# Minibinder variants against a sortase

The target is a sortase from the Microgenomates group.

Target sequence: MEFLLSKVLKKSGSSLLIPLGLFLFFLGASHYYQLRVLSFTKTPDRAKISQGGELPAQITIPSIKIDHPIDIGSIIDGVWQISYSHPTFLDSSARPHTAGNIVIYGHNKKTIFGNLPYLSIGQKIFIKTQDGKIYTYEVYKKEFVKPDRVDLVSPTDFEELTLYTCWGLFDSQRVVIKAKPI

Starting binder sequence: MEYVLAELLFKMNDGIIIALAREELDNGELYAVIEFKDEDGDWWSYGAYLIENIEQFKEVYEGLFELLKLLFDDEEEFEEFKKKFEEFIKKVQ

Folding the sequences together gives this model.
């Protein structure tokens, strides 16, 4: 979304005073949307069940050719911190091999999470934690949702893995992958 | 694996490439795809819509056409894109 908004904003007209006012408005709007990329309309609760697992460090999804380090991000004032080069683990979510919802998100660039829509039920996701252990998850659901579906990234009382990225022009939707441990 | 069944690649004056494609996956699912290649050569996915029939394919792209217009500030460039877009849509009849 940031890429397209930047392109639209660059096509401003030539009159100095009017374009300056429009430019400042669009600069503010662009900043607001950049801050809200990959965010949901409400902040999910922190994981309640376990904080004892190791941080995820690497994600591999062979079927869509993902093999990346995982960066760590927080929600600050409703804004989800985003790595520009890697998928991001939400630090307030559950960790692999613990009860709870493990949340990893990323940009829709094809080298990050842009291929999530092609992931199918039954395909495997591998998470390596910082201690070198590897945990395997199997996709059981794929949904295209609006950002008001904060339930999908909220804590659970059972272990599951949630991956998501932006979808649709102007950041209108999310594609959300749900996977279970196997 | 995906197979491209029809494709429009349009290089804009600023070097960005718009890619519209009808794709089929190994499992037989059909997708209407919209992607962009940025100036650094990186590809971004902005849509892969599951399509059950040809009318849904056209509906997706025709619904997006007005939004795609926002990417053009040169009337001649937009008219060239529009002509190629109409040719692309006809190919899927």
């Amino acid at each position: 979304m940031e890429f397209l908004l930047s392109k639209v904003l660059k096509k401003s007209g030539s009159s100095l005073l009017i374009p300056l006012g429009l430019f400042l408005f669009f600069l503010g709007a662009s900043h607001y949307y950049q801050l809200r990329v990959l965010s949901f309309t409400k902040t999910p609760d922190r994981a309640k069940i376990s904080q004892g697992g190791e941080l995820p460090a690497q994600i591999t999804i062979p079927s869509i050719k993902i093999d990346h380090p995982i960066d760590i991000g927080s929600i600050i004032d409703g804004v989800w911190q985003i790595s520009y080069s890697h998928p991001t683990f939400l630090d307030s979510s559950a960790r692999p091999h613990t009860a709870g919802n493990i949340v990893i998100y990323g940009h829709n660039k094809k080298t990050i999470f842009g291929n999530l829509p092609y992931l199918s039920i039954g395909q495997k996701i591998f998470i390596k934690t910082q201690d070198g252990k590897i945990y395997t998850y199997e996709v059981y659901k794929k949904e295209f949702v609006k950002p008001d579906r904060v339930d999908l990234v909220s804590p659970t009382d059972f272990e599951e893995l949630t991956l998501y990225t932006c979808w649709g022009l102007f950041d209108s939707q999310r594609v959300v992958i749900k996977a279970k441990p196997i | 694996m995906e197979y491209v069944l029809a494709e429009l690649l349009f290089k804009m004056n600023d070097g960005i490439i718009i890619a519209l494609a009808r794709e089929e996956l190994d499992n037989g699912e059909l997708y209407a795809v919209i992607e962009f290649k940025d100036e650094d050569g990186d590809w971004w996915s902005y849509g892969a819509y599951l399509i059950e029939n040809i009318e849904q394919f056209k509906e997706v792209y025709e619904g997006l056409f007005e939004l795609l217009k926002l990417l053009f500030d040169d009337e001649e460039e937009f008219e060239e894109f529009k002509k190629k877009f109409e040719e692309f849509i006809k190919k899927v009849q």

All structures and changes in binding described here are computational predictions, and none has been checked by experiment.

## Binder strands at target Lys110, Phe3 and Leu169

E35G makes predicted binding much weaker than in the starting design. The binder's Glu35, on strand 3, lies against target Lys110 and forms a salt bridge with it. Glycine offers neither charge nor packing surface, and the variant has no reliable docked position.

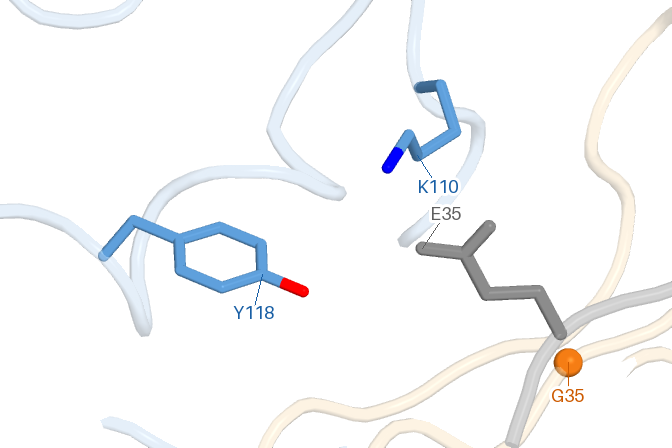
E35G overlaid on the earlier pose, with the old side chain gray, the new residue orange, and target Lys110 and Tyr118 blue. Throughout, dashed lines are the polar contacts of just the one model drawn; the text goes by what most predictions agree on, which may be fewer bonds.

With Y46I, the modelled interface deteriorates. Tyr46, on binder strand 4, rests against target Phe3, Leu4 and Leu169 and makes a backbone hydrogen bond with Gly168. The shorter, branched isoleucine may fill this space less well, although the complex is too uncertain to show its contacts.

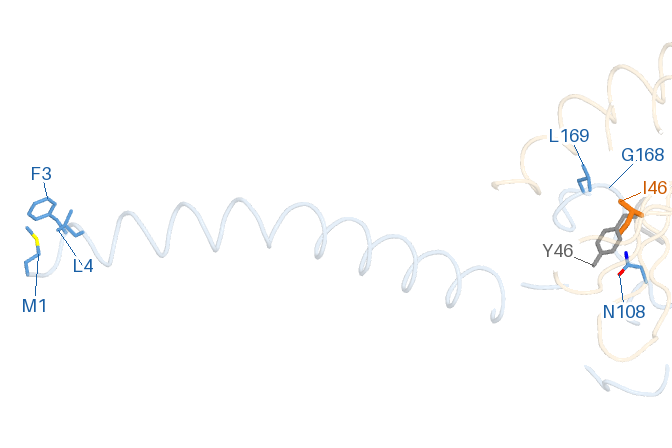
Y46I among target Phe3, Leu4, Gly168 and Leu169.

I16Q+D42V leaves predicted affinity about the same. On binder strand 2, Gln16 gives up isoleucine's packing against target Phe3 and Lys7. On strand 4, Val42 still touches target Lys109 but lacks aspartate's salt bridge. The lost contacts may be dispensable, or offset by new ones such as binder Met1 against target Lys65. The starting design remains the running best.

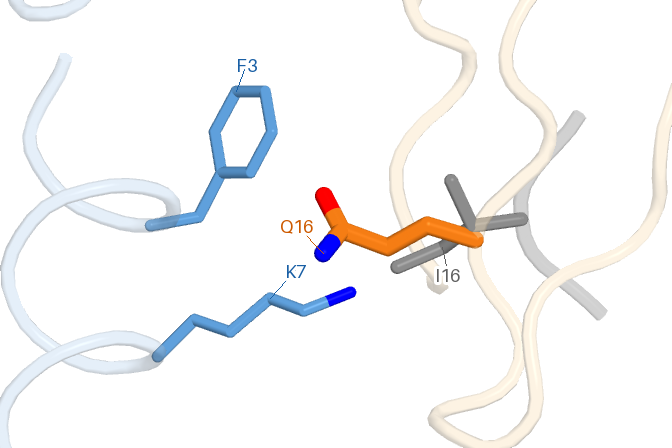
I16Q beside target Phe3 and Lys7.

Y46K is strongly disfavored by the calculation. The binder trades the ring that covers target Phe3, Leu4 and Leu169 for a flexible, charged chain, and no dependable binding mode emerges. In this sequence background, lysine seems a poor substitute beside those hydrophobic residues.

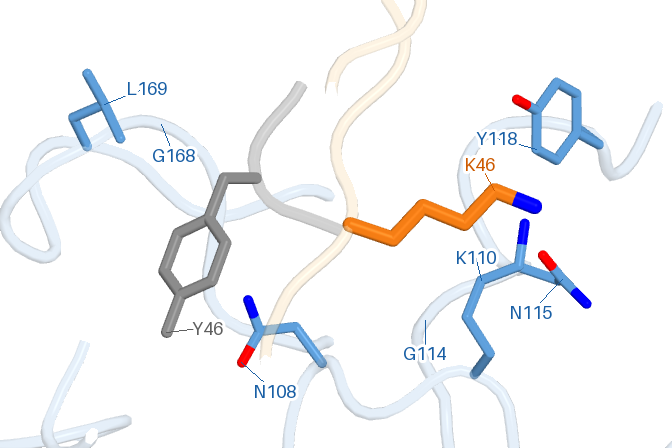
Y46K overlaid on the earlier pose, with target residues including Asn108, Gly168 and Leu169.

Under E35K, predicted affinity falls sharply. The replacement puts a positive charge where the binder meets target Lys110, and the model cannot place the variant with confidence. Repulsion may contribute, but since glycine also fares badly, losing the glutamate's interaction is the simpler explanation.

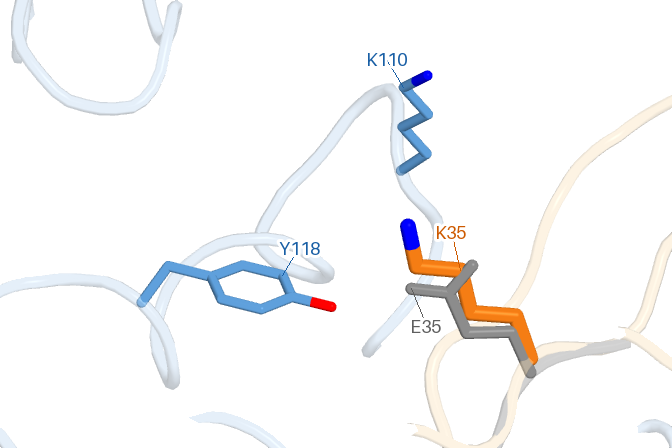
E35K with target Lys110 and Tyr118.

## Around target Trp167, Leu169 and Phe170

G47M leaves the modelled interaction essentially unchanged. Gly47, on binder strand 4, only grazes target Trp167, whereas methionine reaches Gly168 and Leu169. Other packing disappears, including binder Leu64 against target Leu169, which may cancel the gain. The replacement is not kept.

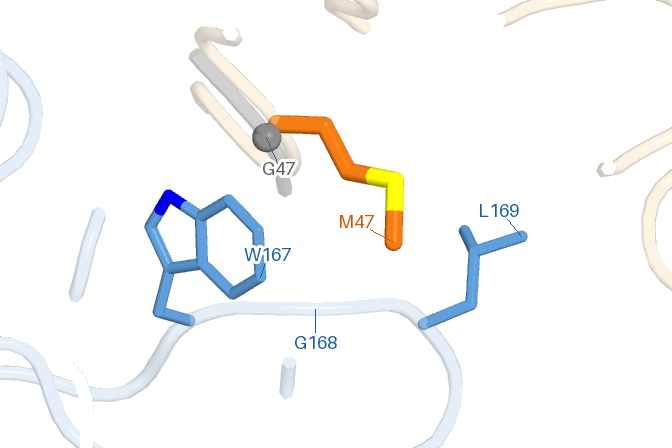
G47M next to target Trp167, Gly168 and Leu169.

With L64N, predicted binding is much stronger, and this variant becomes the running best. Both leucine and asparagine at this position on binder helix 1 touch target Leu169. Further along, binder Leu68 now meets Leu169 and binder Leu71 meets target Phe170, while binder Asp73 leaves target Lys11. Asparagine gains no hydrogen bond to the target, so the benefit may come from the helix settling better against this hydrophobic loop.

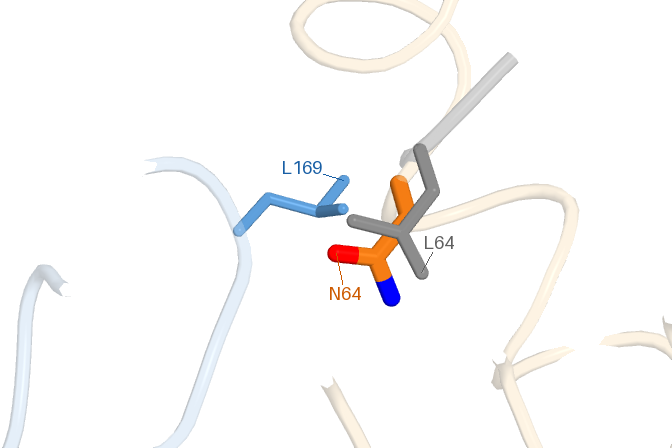
L64N beside target Leu169.

A48P makes the modelled interaction weaker. On binder strand 4, proline keeps alanine's packing against target Pro117 and Tyr118 and adds a backbone hydrogen bond to Trp167. However, the binder shifts, and its Ser45 and Phe36 lose packing against target Gly114 and Leu169, respectively. Proline's constrained backbone generally fits strands poorly, which could explain the movement.

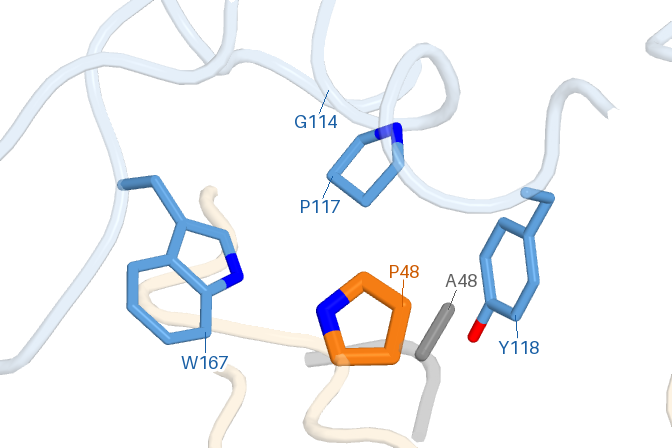
A48P with target Gly114, Pro117, Tyr118 and Trp167.

## The binder sheet around target Tyr118

For E23N+Y31E, the modelled interface deteriorates greatly. In the running best, Glu23 on strand 2 hydrogen-bonds to target Tyr118, and Tyr31 on strand 3 leans against the same residue. The variant shortens one partner, replaces the other's ring with a charge, and has no trustworthy bound arrangement. Either replacement could be responsible.

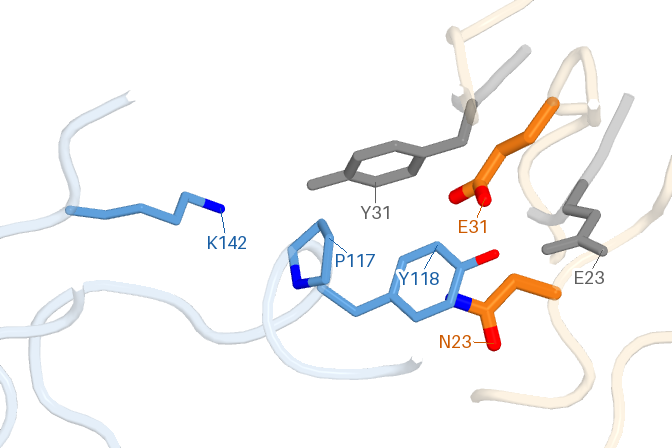
E23N+Y31E overlaid on the earlier pose, with target Pro117, Tyr118 and Lys142.

E23D+L68Y sends predicted affinity steeply down. The binder's Asp23, one carbon shorter than glutamate, loses the hydrogen bond to target Tyr118, and binder Leu25 also loses its packing there. On helix 1, the bulkier Tyr68 fails to keep leucine's contact with target Leu169, which parts from binder Tyr46 and Asn64 as well. Both patches suffer, so the cost cannot be assigned to one replacement.

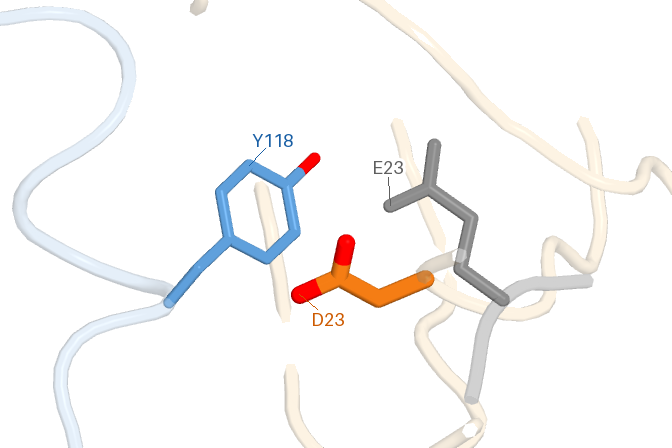
E23D beside target Tyr118.

L25N+N64D is heavily disfavored by the calculation. On binder strand 2, Asn25 exchanges leucine's packing against target Tyr118 for a hydrogen bond to its backbone. Binder Asp64 still touches target Leu169, placing a charge beside a hydrophobic side chain. Either change could be costly, and new hydrogen bonds from binder Glu29 and Tyr31 to target Ser120 and Lys142 do not compensate.

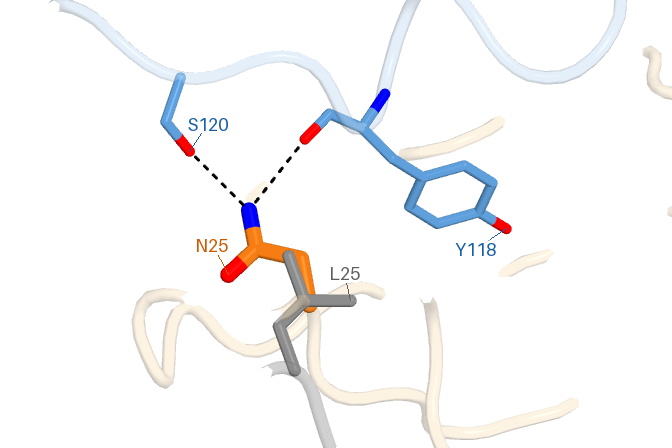
L25N with target Tyr118 and Ser120.

With E2I+V33S, predicted affinity rises, and both replacements join L64N in the running best. Glu2, on binder strand 1, has no consistent target partner, whereas isoleucine lies against Tyr118. Position 33, on strand 3, hardly reaches that tyrosine as either valine or serine. Binder Glu23 also gains packing against Tyr118, and binder Glu29 hydrogen-bonds to target Ser120. Fuller coverage of the ring is a plausible cause, though neither replacement is tested alone.

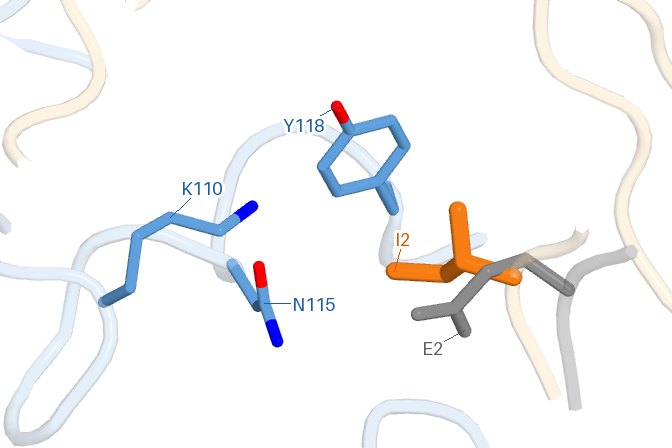
E2I with target Lys110, Asn115 and Tyr118.

L25G makes predicted binding far weaker. Glycine removes a binder side chain that rests on target Tyr118, and the placement of the variant becomes uncertain. Together with the Asn25 variant, this suggests that the position needs hydrophobic bulk. Glycine may also loosen the strand.

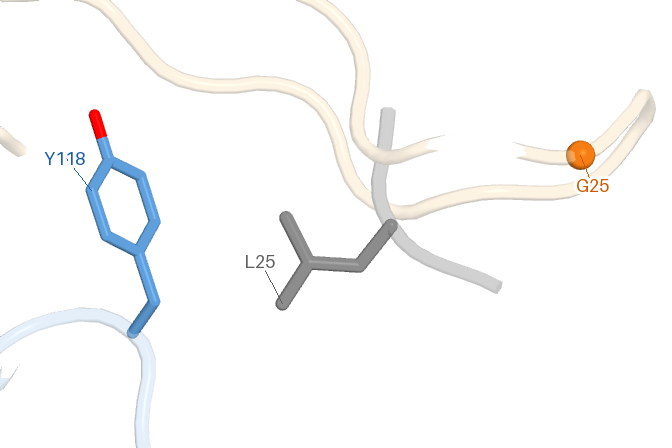
L25G overlaid on the earlier pose, with target Tyr118.

## Binder strand 4 along the target's loops

With F36I+Y46K, the modelled interface improves, and the pair is carried into the running best. Both of the binder's aromatic rings had covered target Phe3, Leu4 and Leu169, and Tyr46 had also hydrogen-bonded to target Glu2. Ile36, on strand 3, now only brushes Leu169. Lys46 keeps the backbone bond to target Gly168 and the packing against Leu169, and adds a salt bridge to target Asp171.

Lysine can lay its hydrocarbon stem on a leucine while its tip reaches an acid. Yet Y46K alone is strongly disfavored in the starting design, so its value appears to depend on context. The smaller Ile36 may make room for it, or the replacements already carried forward may matter.

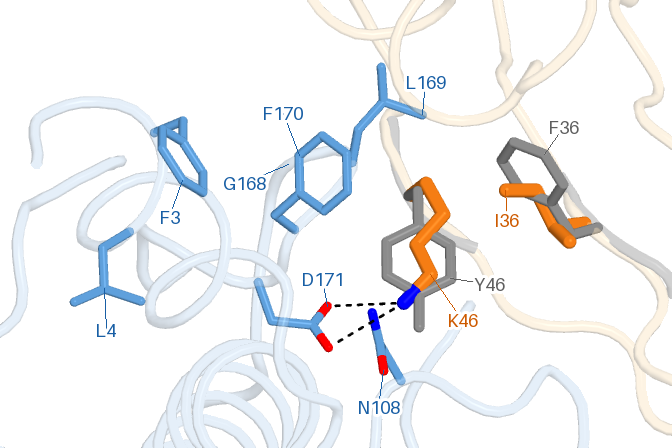
F36I+Y46K with target residues including Phe3, Leu4, Leu169 and Asp171.

A48V+L68M has little effect on predicted binding and is not carried forward. Val48, on binder strand 4, stays against target Pro117 and Tyr118 but loses alanine's contact with Trp167. On helix 1, Met68 touches target Leu169 as leucine does, and binder Leu71 joins it. These modest hydrophobic replacements appear tolerated, at least together.

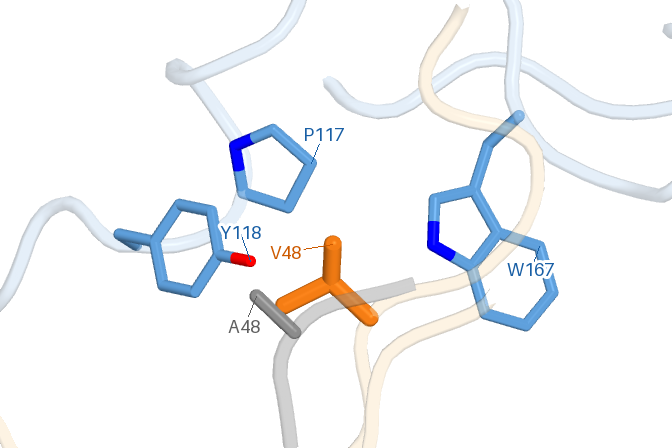
A48V with target Pro117, Tyr118 and Trp167.

Under W43D, the modelled interaction gets much weaker. Trp43, on binder strand 4, pairs its backbone with target Lys110 and also packs against that residue. Aspartate could in principle attract the lysine, but no reliable complex is predicted. Its small surface and low preference for strands probably count against it.

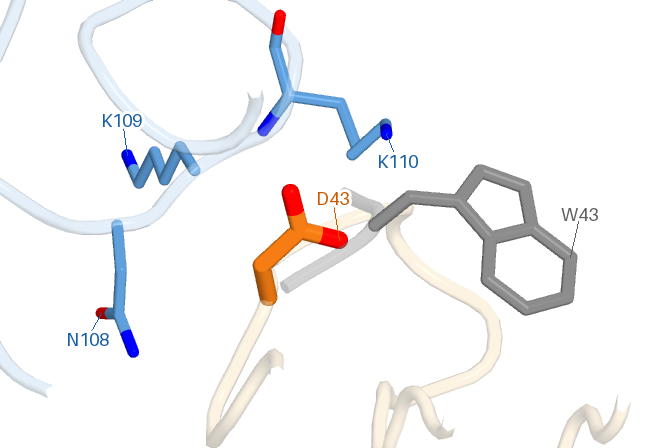
W43D overlaid on the earlier pose, with target Asn108, Lys109 and Lys110.

## The interface as a whole

The best design carries E2I+V33S+F36I+Y46K+L64N. Its predicted binding is much stronger than that of the starting design, and its interface is modelled with confidence.

Final binder sequence: MIYVLAELLFKMNDGIIIALAREELDNGELYASIEIKDEDGDWWSKGAYLIENIEQFKEVYEGNFELLKLLFDDEEEFEEFKKKFEEFIKKVQ

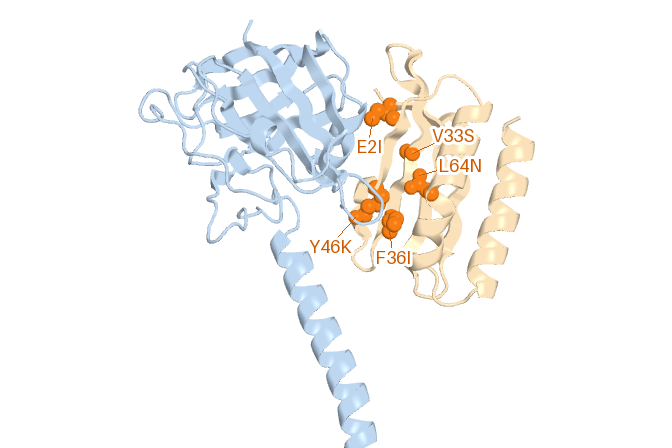
The final complex, with the target pale blue, the binder pale orange, and side chains that differ from the start as orange spheres.

The predictions favor a binder strand whose backbone pairs with target Lys110, Asn108 and Gly168, here through positions 43, 45 and 46. Beside Lys110, they favor an acid at binder position 35 and a large aromatic at 43. Binder Trp44 covers target His107 to Lys109, but is never varied.

Around target Tyr118, the favored binder has hydrophobic side chains at 2 and 25, glutamate at 23, tyrosine at 31 and a small nonpolar residue at 48, although much of this evidence comes from paired replacements. Target Leu169 and Phe170 are best met by the binder's helical leucines, with asparagine at 64. Lysine at 46 can reach target Asp171, but is favored only in the background containing Ile36 and the other retained replacements. In that setting, packing against target Phe3 and Leu4 appears unnecessary.

The predictions argue against removing or reversing the charge at binder position 35, stripping hydrophobic bulk from 25 or 43, and placing proline at 48. In the starting background, they also disfavor isoleucine or lysine alone at 46.